Scientist: The target is a DUF1653-like protein domain-containing protein from Candidatus Uhrbacteria: MAPDLIQPGGTYQHYKGNVYKVIGVGKMEATQEDVVVYQGADHGSPIWVRSLAEFFSDVEWEGKTVPRYKFLSF
The starting antibody Fv, numbered sequentially along each chain, is: VH: EVQLVESGGGLVKPGGSLRLSCAASGFTGSLIFMSWVRQTPEKRLEWVATIIWSRSNTYFPDSVQGRFTISRDNAKNSLYLQMNSLRAEDTAVYYCARSGLLGFVFNMDSWGQGTTVTVSS VL: DIVMTQTPLSLSVTPGQPASISCKSSQSLSAPKLNSLLNWYLQKPGQSPQLLIYLASKRFSGVPDRFSGSGSGTDFTLKISRVEAEDVGVYYCLQRLQPPYTFGGGTKVEIK

Modelled complex:
Amino acid sequence: MAPDLIQPGGTYQHYKGNVYKVIGVGKMEATQEDVVVYQGADHGSPIWVRSLAEFFSDVEWEGKTVPRYKFLSF
Amino acid sequence: EVQLVESGGGLVKPGGSLRLSCAASGFTGSLIFMSWVRQTPEKRLEWVATIIWSRSNTYFPDSVQGRFTISRDNAKNSLYLQMNSLRAEDTAVYYCARSGLLGFVFNMDSWGQGTTVTVSS
Amino acid sequence: DIVMTQTPLSLSVTPGQPASISCKSSQSLSAPKLNSLLNWYLQKPGQSPQLLIYLASKRFSGVPDRFSGSGSGTDFTLKISRVEAEDVGVYYCLQRLQPPYTFGGGTKVEIK
């Protein structure tokens, strides 16, 4: 699957281990910033919003540079 | 307004190296995926490289894998293509492209003017 | 690799008449919950390619409505309802479903 594809229903793993499903993408009205809307797999998890730039960013974790979110599956 | 300006093209002998640059301007918060695409003398378009700007991940087709590297300089808002072990078939106009989010997909929606690379004895 | 085949190789059109360009892929370009991942580009003489259509059928910003894309799976068509002088150039389809991203061979459109 293309690395520059983000789709509703796609499942991503945060670098700390939690798994999230993408609900969609959108724009923050005030700033026009592109955002990802997603939700954790746990029952009752809130709907989260994060900028696309940050969603696709790397982080330093346990001495390594890793993706903040890693695509798993649909 | 979005602008991409390539430079660094020229004439080089087979086996040689060349570094291409792409200066991006007018982009804020949307330079997540950047690519190089080349156009051969026969006018075929070939994807060459992609980098995730906010992540250091890079992607290449088999034809250039191991010979080309792609990098960026955030302070200069610049993208680079290092081409080593050049071959005659690498002769092309090299375009820098930015992918913008259109629907749920990033698409190469801004292209520079291109820089010409000629590999010949 | 996904092979993209364009037909015809060239097309000579009387101004104001329609034009149709075919693009066929060697495997399906469908993705879950999305239109097919097929783009159309135009390269006008002396210029770099410009995006016309994405997701098989959606017009990029600023593209006139005389351009339309259709098709799904492996068979795609770009139509120009009334060709104008500014539409001259080479049209390319691109699959972006998976690396290596691959273009069709191009269709040259000229005005008679």
């Amino acid at each position: 699957m293309a690395p520059d594809l983000i789709q509703p229903g796609g499942t991503y793993q945060h670098y700390k281990g939690n798994v999230y499903k993408v609900i969609g993408v959108g724009k923050m009205e005030a700033t026009q910033e592109d955002v990802v809307v997603y939700q954790g797999a746990d029952h009752g998890s809130p709907i989260w919003v994060r900028s696309l730039a940050e969603f696709f960013s790397d982080v330093e974790w346990e001495g390594k540079t890793v993706p903040r979110y890693k695509f798993l599956s649909f | 307004e979005v602008q991409l300006v390539e430079s660094g093209g020229g004439l080089v002998k087979p086996g040689g190296s060349l570094r291409l640059s792409c200066a991006a301007s007018g982009f804020t918060g949307s330079l997540i995926f950047m690519s190089w695409v080349r156009q051969t003398p026969e006018k075929r378009l070939e994807w060459v490289a992609t980098i995730i700007w906010s992540r250091s991940n890079t992607y290449f087709p088999d034809s250039v894998q191991g010979r080309f590297t792609i990098s960026r300089d955030n302070a200069k808002n610049s993208l680079y293509l290092q081409m080593n072990s050049l071959r005659a078939e690498d002769t092309a106009v090299y375009y820098c492209a930015r992918s913008g989010l259109l629907g749920f997909v990033f698409n190469m929606d801004s292209w520079g003017q291109g820089t010409t690379v000629t590999v010949s004895s | 690799d996904i092979v993209m085949t364009q037909t015809p190789l060239s097309l000579s059109v009387t101004p104001g008449q329609p034009a149709s360009i075919s693009c066929k892929s060697s495997q399906s370009l469908s993705a879950p919950k999305l239109n097919s991942l097929l783009n159309w580009y135009l390269q006008k003489p002396g210029q770099s390619p410009q995006l016309l259509i994405y997701l098989a059928s959606k017009r990029f910003s600023g593209v006139p409505d005389r351009f339309s894309g259709s098709g799904s799976g492996t068979d795609f068509t770009l139509k120009i309802s009334r060709v104008e002088a500014e539409d001259v150039g080479v049209y390319y389809c691109l699959q972006r479903l998976q690396p290596p991203y691959t273009f069709g061979g191009g269709t040259k459109v000229e005005i008679k």

Colleague: All structures and effects here come from computation, not experiment.

Scientist: What does light L34→N do?

Colleague: It is predicted to be neutral. The CDR-L1 leucine lies against target Q7, but the variant cannot be placed reliably, so the asparagine's contacts are unknown.

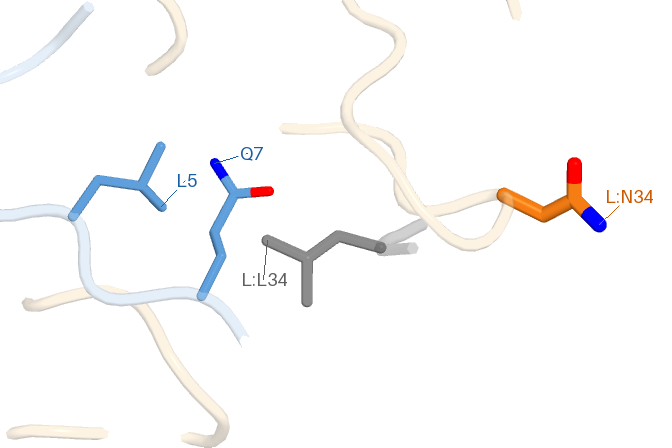
Light L34→N overlaid on the earlier pose near target L5 and Q7, with the old side chain gray, the new orange and target residues blue. Dashes in these pictures mark polar contacts in a single prediction; the description keeps to bonds found in a majority of the models.

Scientist: And heavy S56→E + F106→W?

Colleague: Predicted binding is weaker, and the pose is uncertain. Heavy F106, in CDR-H3, contacts target D4 and F56 and forms a backbone hydrogen bond with D4. Tryptophan may crowd that site, or the glutamate may repel nearby target D58.

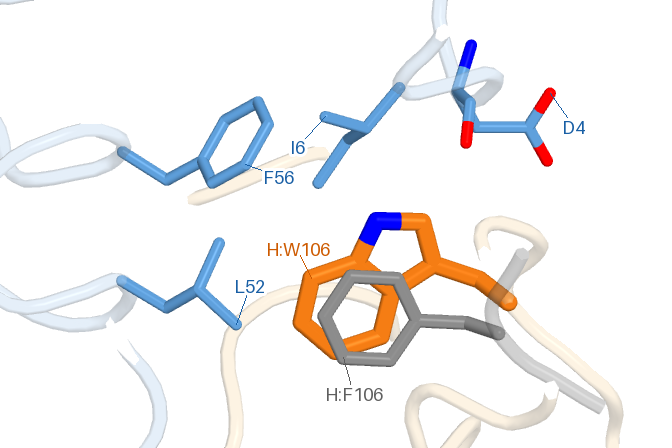
Heavy F106→W with target D4, I6, L52 and F56.

Scientist: What about heavy R55→T + light P32→R?

Colleague: The pair is predicted to be deleterious. Heavy R55 grazes target D58, and light P32 rests on target F74. Losing a favorable charge or a rigid proline could matter, but no reliable pose shows which.

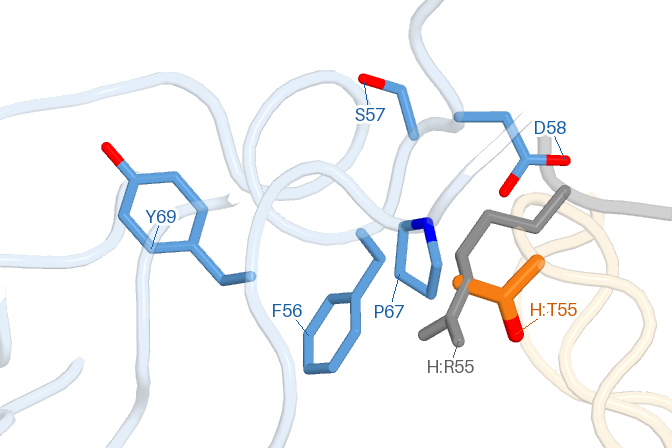
Heavy R55→T with target F56, S57, D58, P67 and Y69.

Scientist: Heavy G29→D + I52→T?

Colleague: Predicted binding is essentially unchanged. Heavy 29 makes no lasting contact either way, and heavy 52 only brushes target F56 before and after. Elsewhere, gains such as a backbone hydrogen bond from heavy S54 to target F56 may offset lost CDR-H3 packing.

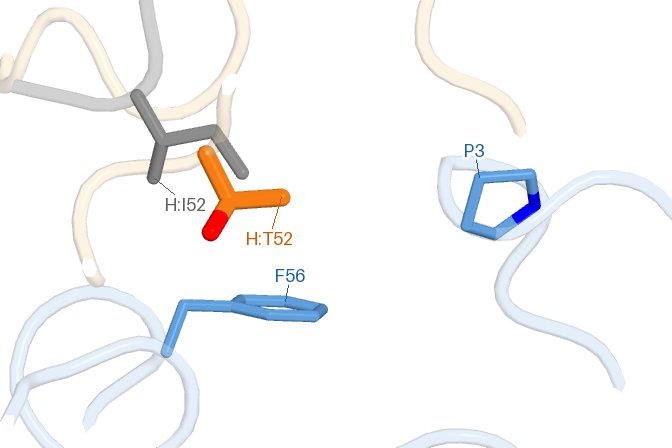
Heavy I52→T with target P3 and F56.

Scientist: How does light K33→R + K96's arginine counterpart fare, that is, light K33→R + R96→K?

Colleague: Predicted binding is much stronger, and this variant becomes the incumbent. Light K33 hardly reaches target P8 and G9, whereas arginine, with its broad guanidinium group, hydrogen-bonds to their backbone and lies against P8. Light L34 also gains contact with P8, while light K96 preserves the salt bridge to target D4. The new contacts suggest light R33 matters more, though neither mutation appears alone.

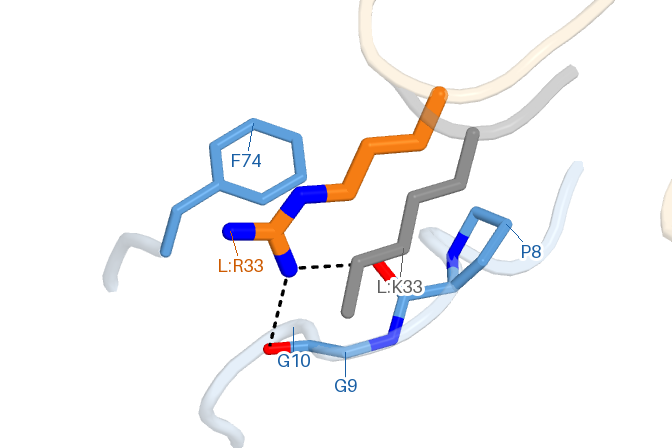
Light K33→R with target P8, G9, G10 and F74.

Scientist: Next, heavy I52→F + R55→H?

Colleague: They are predicted to be strongly deleterious. The phenylalanine settles against target P3 and F56, and the histidine makes a backbone hydrogen bond to target D58. Yet heavy F33, L101 and F104 lose packing on target P3, L52 and I6, respectively. The new contacts may come at the expense of better ones.

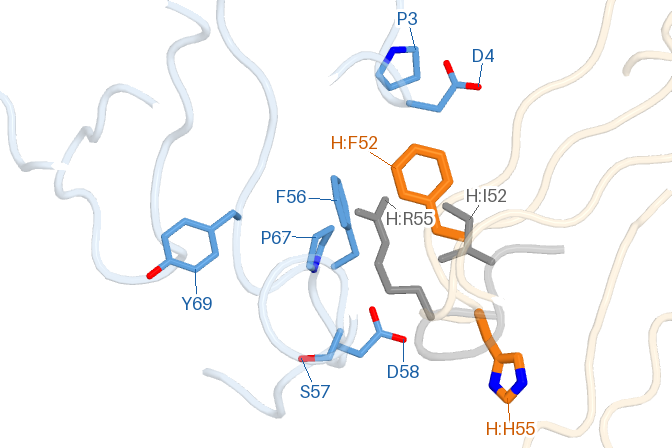
Heavy I52→F + R55→H with target P3, D4, F56, S57 and D58.

Scientist: Heavy S30→D + light Y101→F?

Colleague: Predicted binding is far weaker, with no dependable pose. Heavy S30 has no regular contact, but light Y101, in CDR-L3, touches target A2 and hydrogen-bonds to D4. Phenylalanine lacks the hydroxyl, a plausible cause.

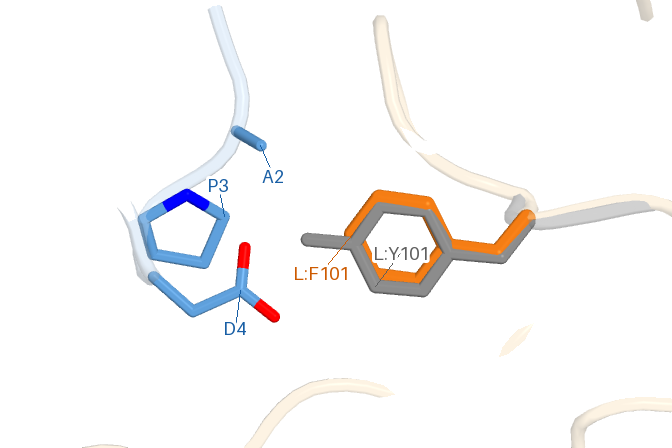
Light Y101→F overlaid on the earlier pose near target A2, P3 and D4.

Scientist: What happens with heavy F104→Y + light N35→G?

Colleague: This variant is predicted to be beneficial and becomes the incumbent. Like phenylalanine, heavy Y104 covers target I6, P8, G24 and V25 and forms a backbone hydrogen bond with I6. Light 35 stays off the target. Light Y101 gains packing on target D4, but the contacts do not clearly explain the improvement.

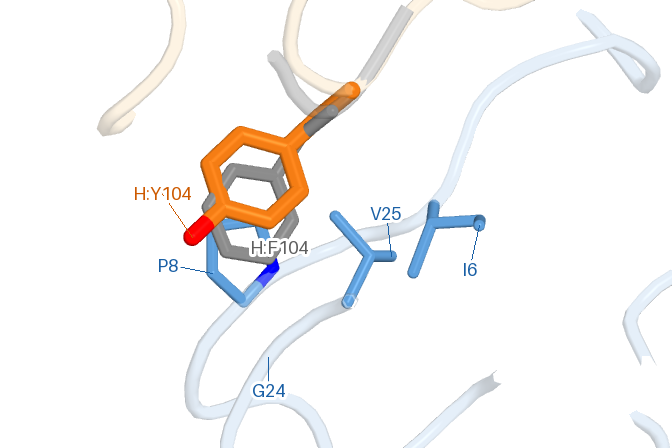
Heavy F104→Y with target I6, P8, G24 and V25.

Scientist: And heavy F106→Y + light Y101→I?

Colleague: Predicted binding becomes much weaker, and the pose is unresolved. Both original residues grip target D4. Isoleucine cannot supply the tyrosine's hydrogen bond, while the new heavy-chain hydroxyl may sit poorly near hydrophobic target L52 and F56.

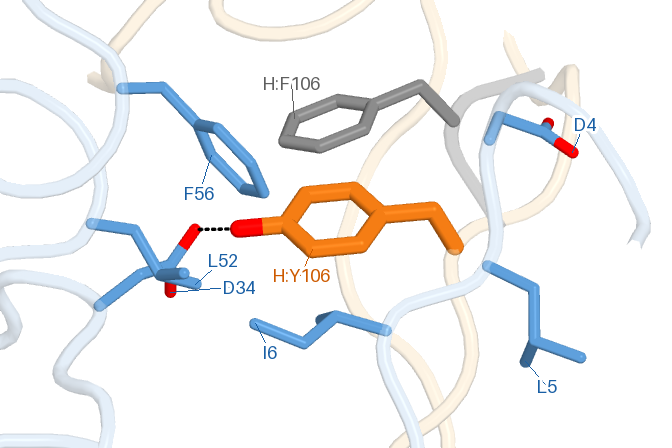
Heavy F106→Y with target D4, I6, L52 and F56.

Scientist: Heavy I32→S + light R33→F?

Colleague: The combination is predicted to be highly deleterious. Heavy I32, in CDR-H1, covers target L52, A53 and F56, which small, polar serine probably cannot do. Light R33, now against target P8 and F74, loses its charge and hydrogen-bond donors. With no trustworthy pose, either could be responsible.

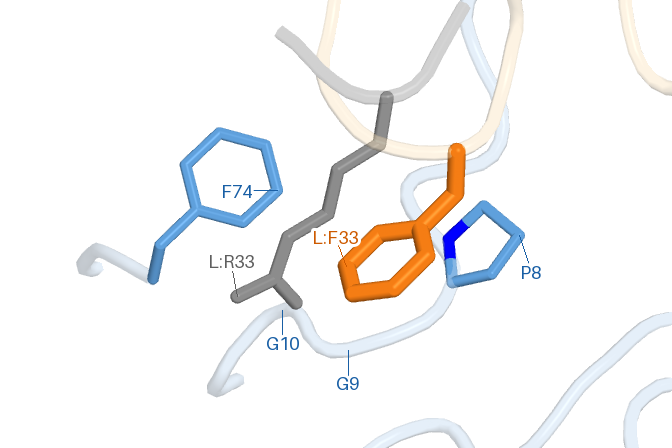
Light R33→F with target P8, G9, G10 and F74.

Scientist: What about heavy Y104→I + light K96→I?

Colleague: Predicted binding is far weaker, and the antibody sits differently. Heavy I104 contacts target G9, G24 and V25, but loses I6, P8 and the backbone hydrogen bond. Uncharged light I96 gives up the salt bridge to target D4 and merely skims F74. Hydrophobicity alone seems insufficient for this pair.

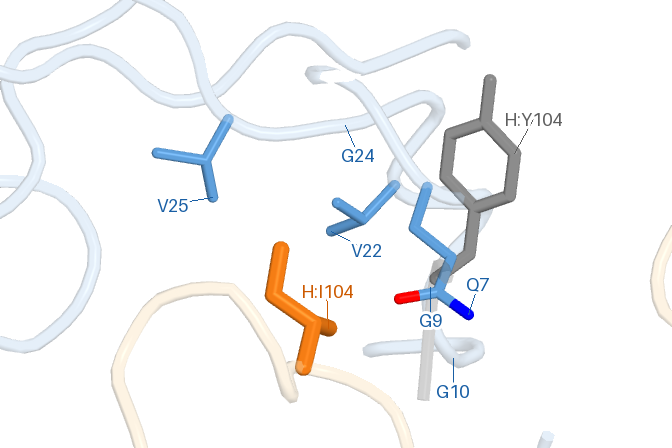
Heavy Y104→I, with the old binder overlaid on the new pose, near target G9, G24 and V25.

Scientist: Heavy Y59→N + light P32→D?

Colleague: Together they are predicted to be neutral. The shorter asparagine retains only a faint contact with target P3, light 32 remains marginal beside target F74, and heavy L101 loses target L52. These contacts appear dispensable here.

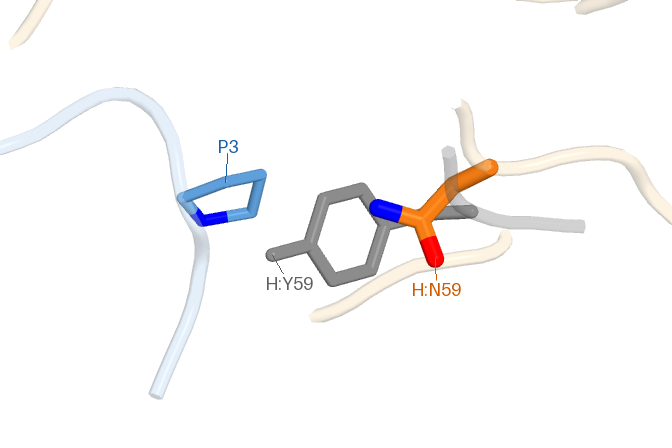
Heavy Y59→N with target P3.

Scientist: And heavy Y104→S alone?

Colleague: It is predicted to be severely deleterious. Serine scarcely reaches target I6 and V25, and both the ring's broad packing and the backbone hydrogen bond disappear. That suggests the large side chain holds the loop where its backbone can pair with the target.

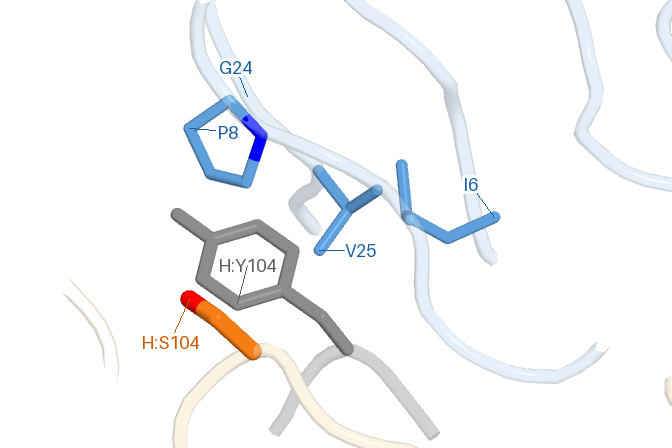
Heavy Y104→S with target I6, P8, G24 and V25.

Scientist: How about heavy L101→R + F106→Y?

Colleague: Predicted binding is much weaker. The arginine keeps target V25, forms a salt bridge with D34 and hydrogen-bonds to the G26 backbone, but leaves L52 and approaches positively charged K27. The tyrosine hydrogen-bonds to target D34 but loses packing on D4 and F56. Heavy I32 loses that F56 too. The polar gains apparently fail to repay the lost packing and likely repulsion.

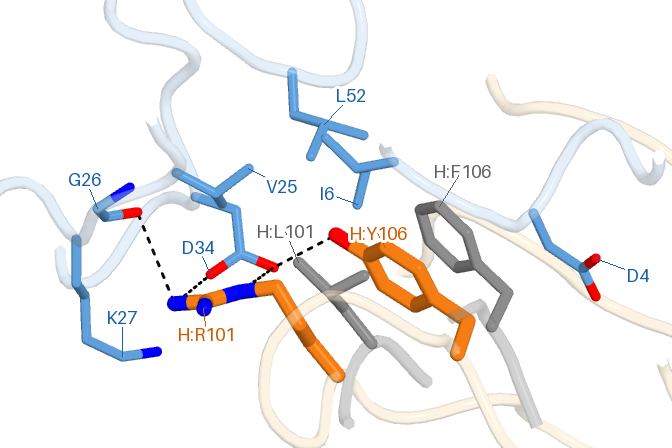
Heavy L101→R + F106→Y with target D4, V25, G26, K27, D34 and L52.

Scientist: What does heavy S54→F do?

Colleague: It is predicted to be beneficial, giving a new incumbent. In CDR-H2, serine contacts only target S57; phenylalanine adds A53 and a backbone hydrogen bond with D58. Neighboring heavy R55 now lies against target F56 and S57, so the ring may seat the whole loop more closely.

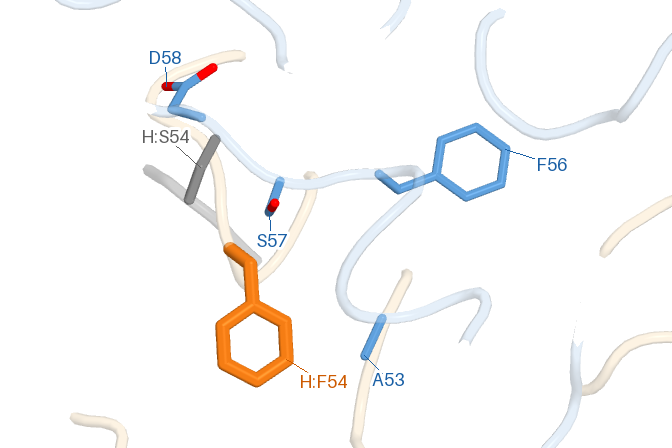
Heavy S54→F with target A53, F56, S57 and D58.

Scientist: Heavy R55→S + light R33→Y?

Colleague: Predicted binding is far weaker. In the incumbent, heavy R55 forms a salt bridge with target D58 and hydrogen-bonds to the backbone of F55, S57 and Y69. Serine loses these bonds, though heavy S56 gains one to target D58. Light Y33 keeps target F74 but loses P8. Either arginine could account for the drop.

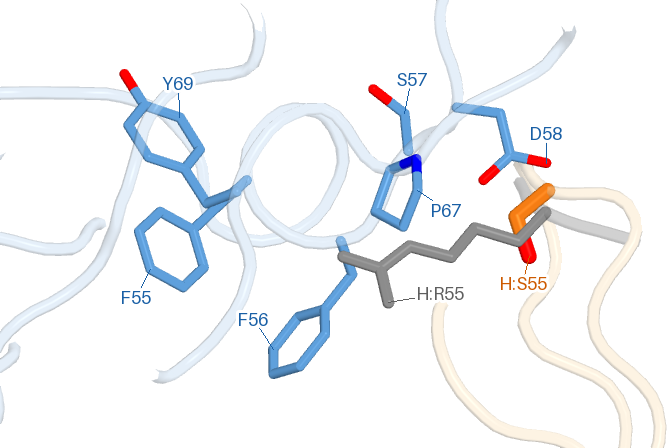
Heavy R55→S with target F55, F56, S57, D58, P67 and Y69.

Scientist: And heavy Y104→D + light Y101→F?

Colleague: They are predicted to be strongly deleterious, and no convincing pose emerges. Aspartate would bring a small, charged group to the nonpolar patch of target I6, P8 and V25, while phenylalanine removes the hydroxyl facing target D4.

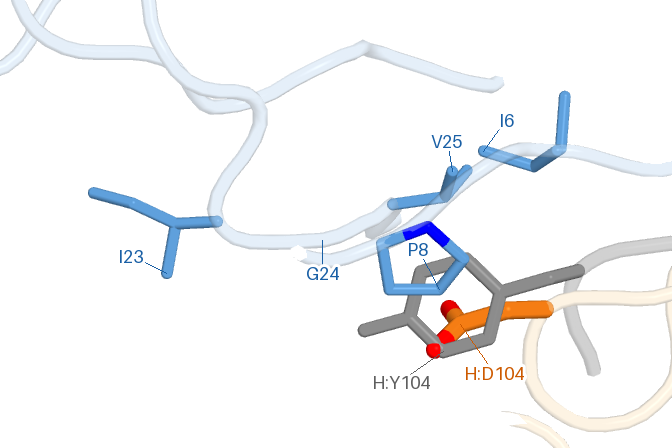
Heavy Y104→D with target I6, P8, I23, G24 and V25.

Scientist: Which design is best overall?

Colleague: The one carrying heavy S54→F + F104→Y and light K33→R + N35→G + R96→K. Its predicted binding is much stronger than the starting design's, and its interface is modelled with confidence: VH: EVQLVESGGGLVKPGGSLRLSCAASGFTGSLIFMSWVRQTPEKRLEWVATIIWFRSNTYFPDSVQGRFTISRDNAKNSLYLQMNSLRAEDTAVYYCARSGLLGYVFNMDSWGQGTTVTVSS VL: DIVMTQTPLSLSVTPGQPASISCKSSQSLSAPRLGSLLNWYLQKPGQSPQLLIYLASKRFSGVPDRFSGSGSGTDFTLKISRVEAEDVGVYYCLQKLQPPYTFGGGTKVEIK

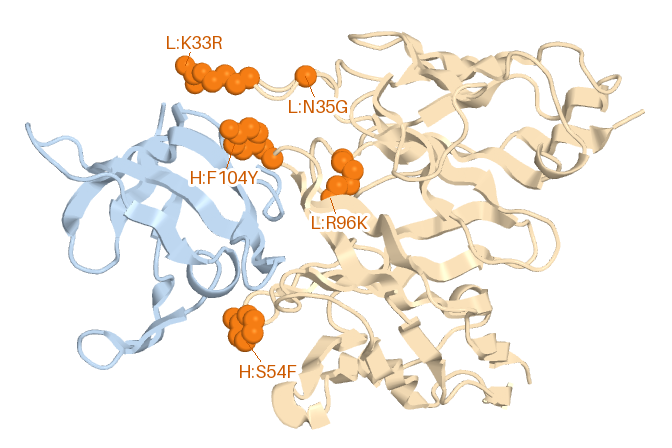
The final complex, with the target pale blue, the binder pale orange and the changed side chains as orange spheres.

Scientist: So what does this target want?

Colleague: The predictions favor an aromatic ring at heavy 104 over target I6, P8, G24 and V25, with heavy 104 and 106 pairing their backbones with target I6 and D4. Phenylalanine at heavy 54 helps beside target A53 and S57. Single mutations support the choices at heavy 54 and 104; the rest is inferred from pairs.

Target D4 appears to want a positive charge at light 96 and tyrosine at light 101. Arginine suits heavy 55, facing target D58, and light 33, beside target P8. Hydrophobic heavy I32, L101 and F106 cover the surface around target V25, L52 and F56.

The predictions disfavor shrinking heavy 104, dropping the light Y101 hydroxyl, replacing those arginines, enlarging heavy F106, or trading hydrophobic packing for polar contacts near target D34 and K27. Heavy 29 and 59 and light 34 look more tolerant.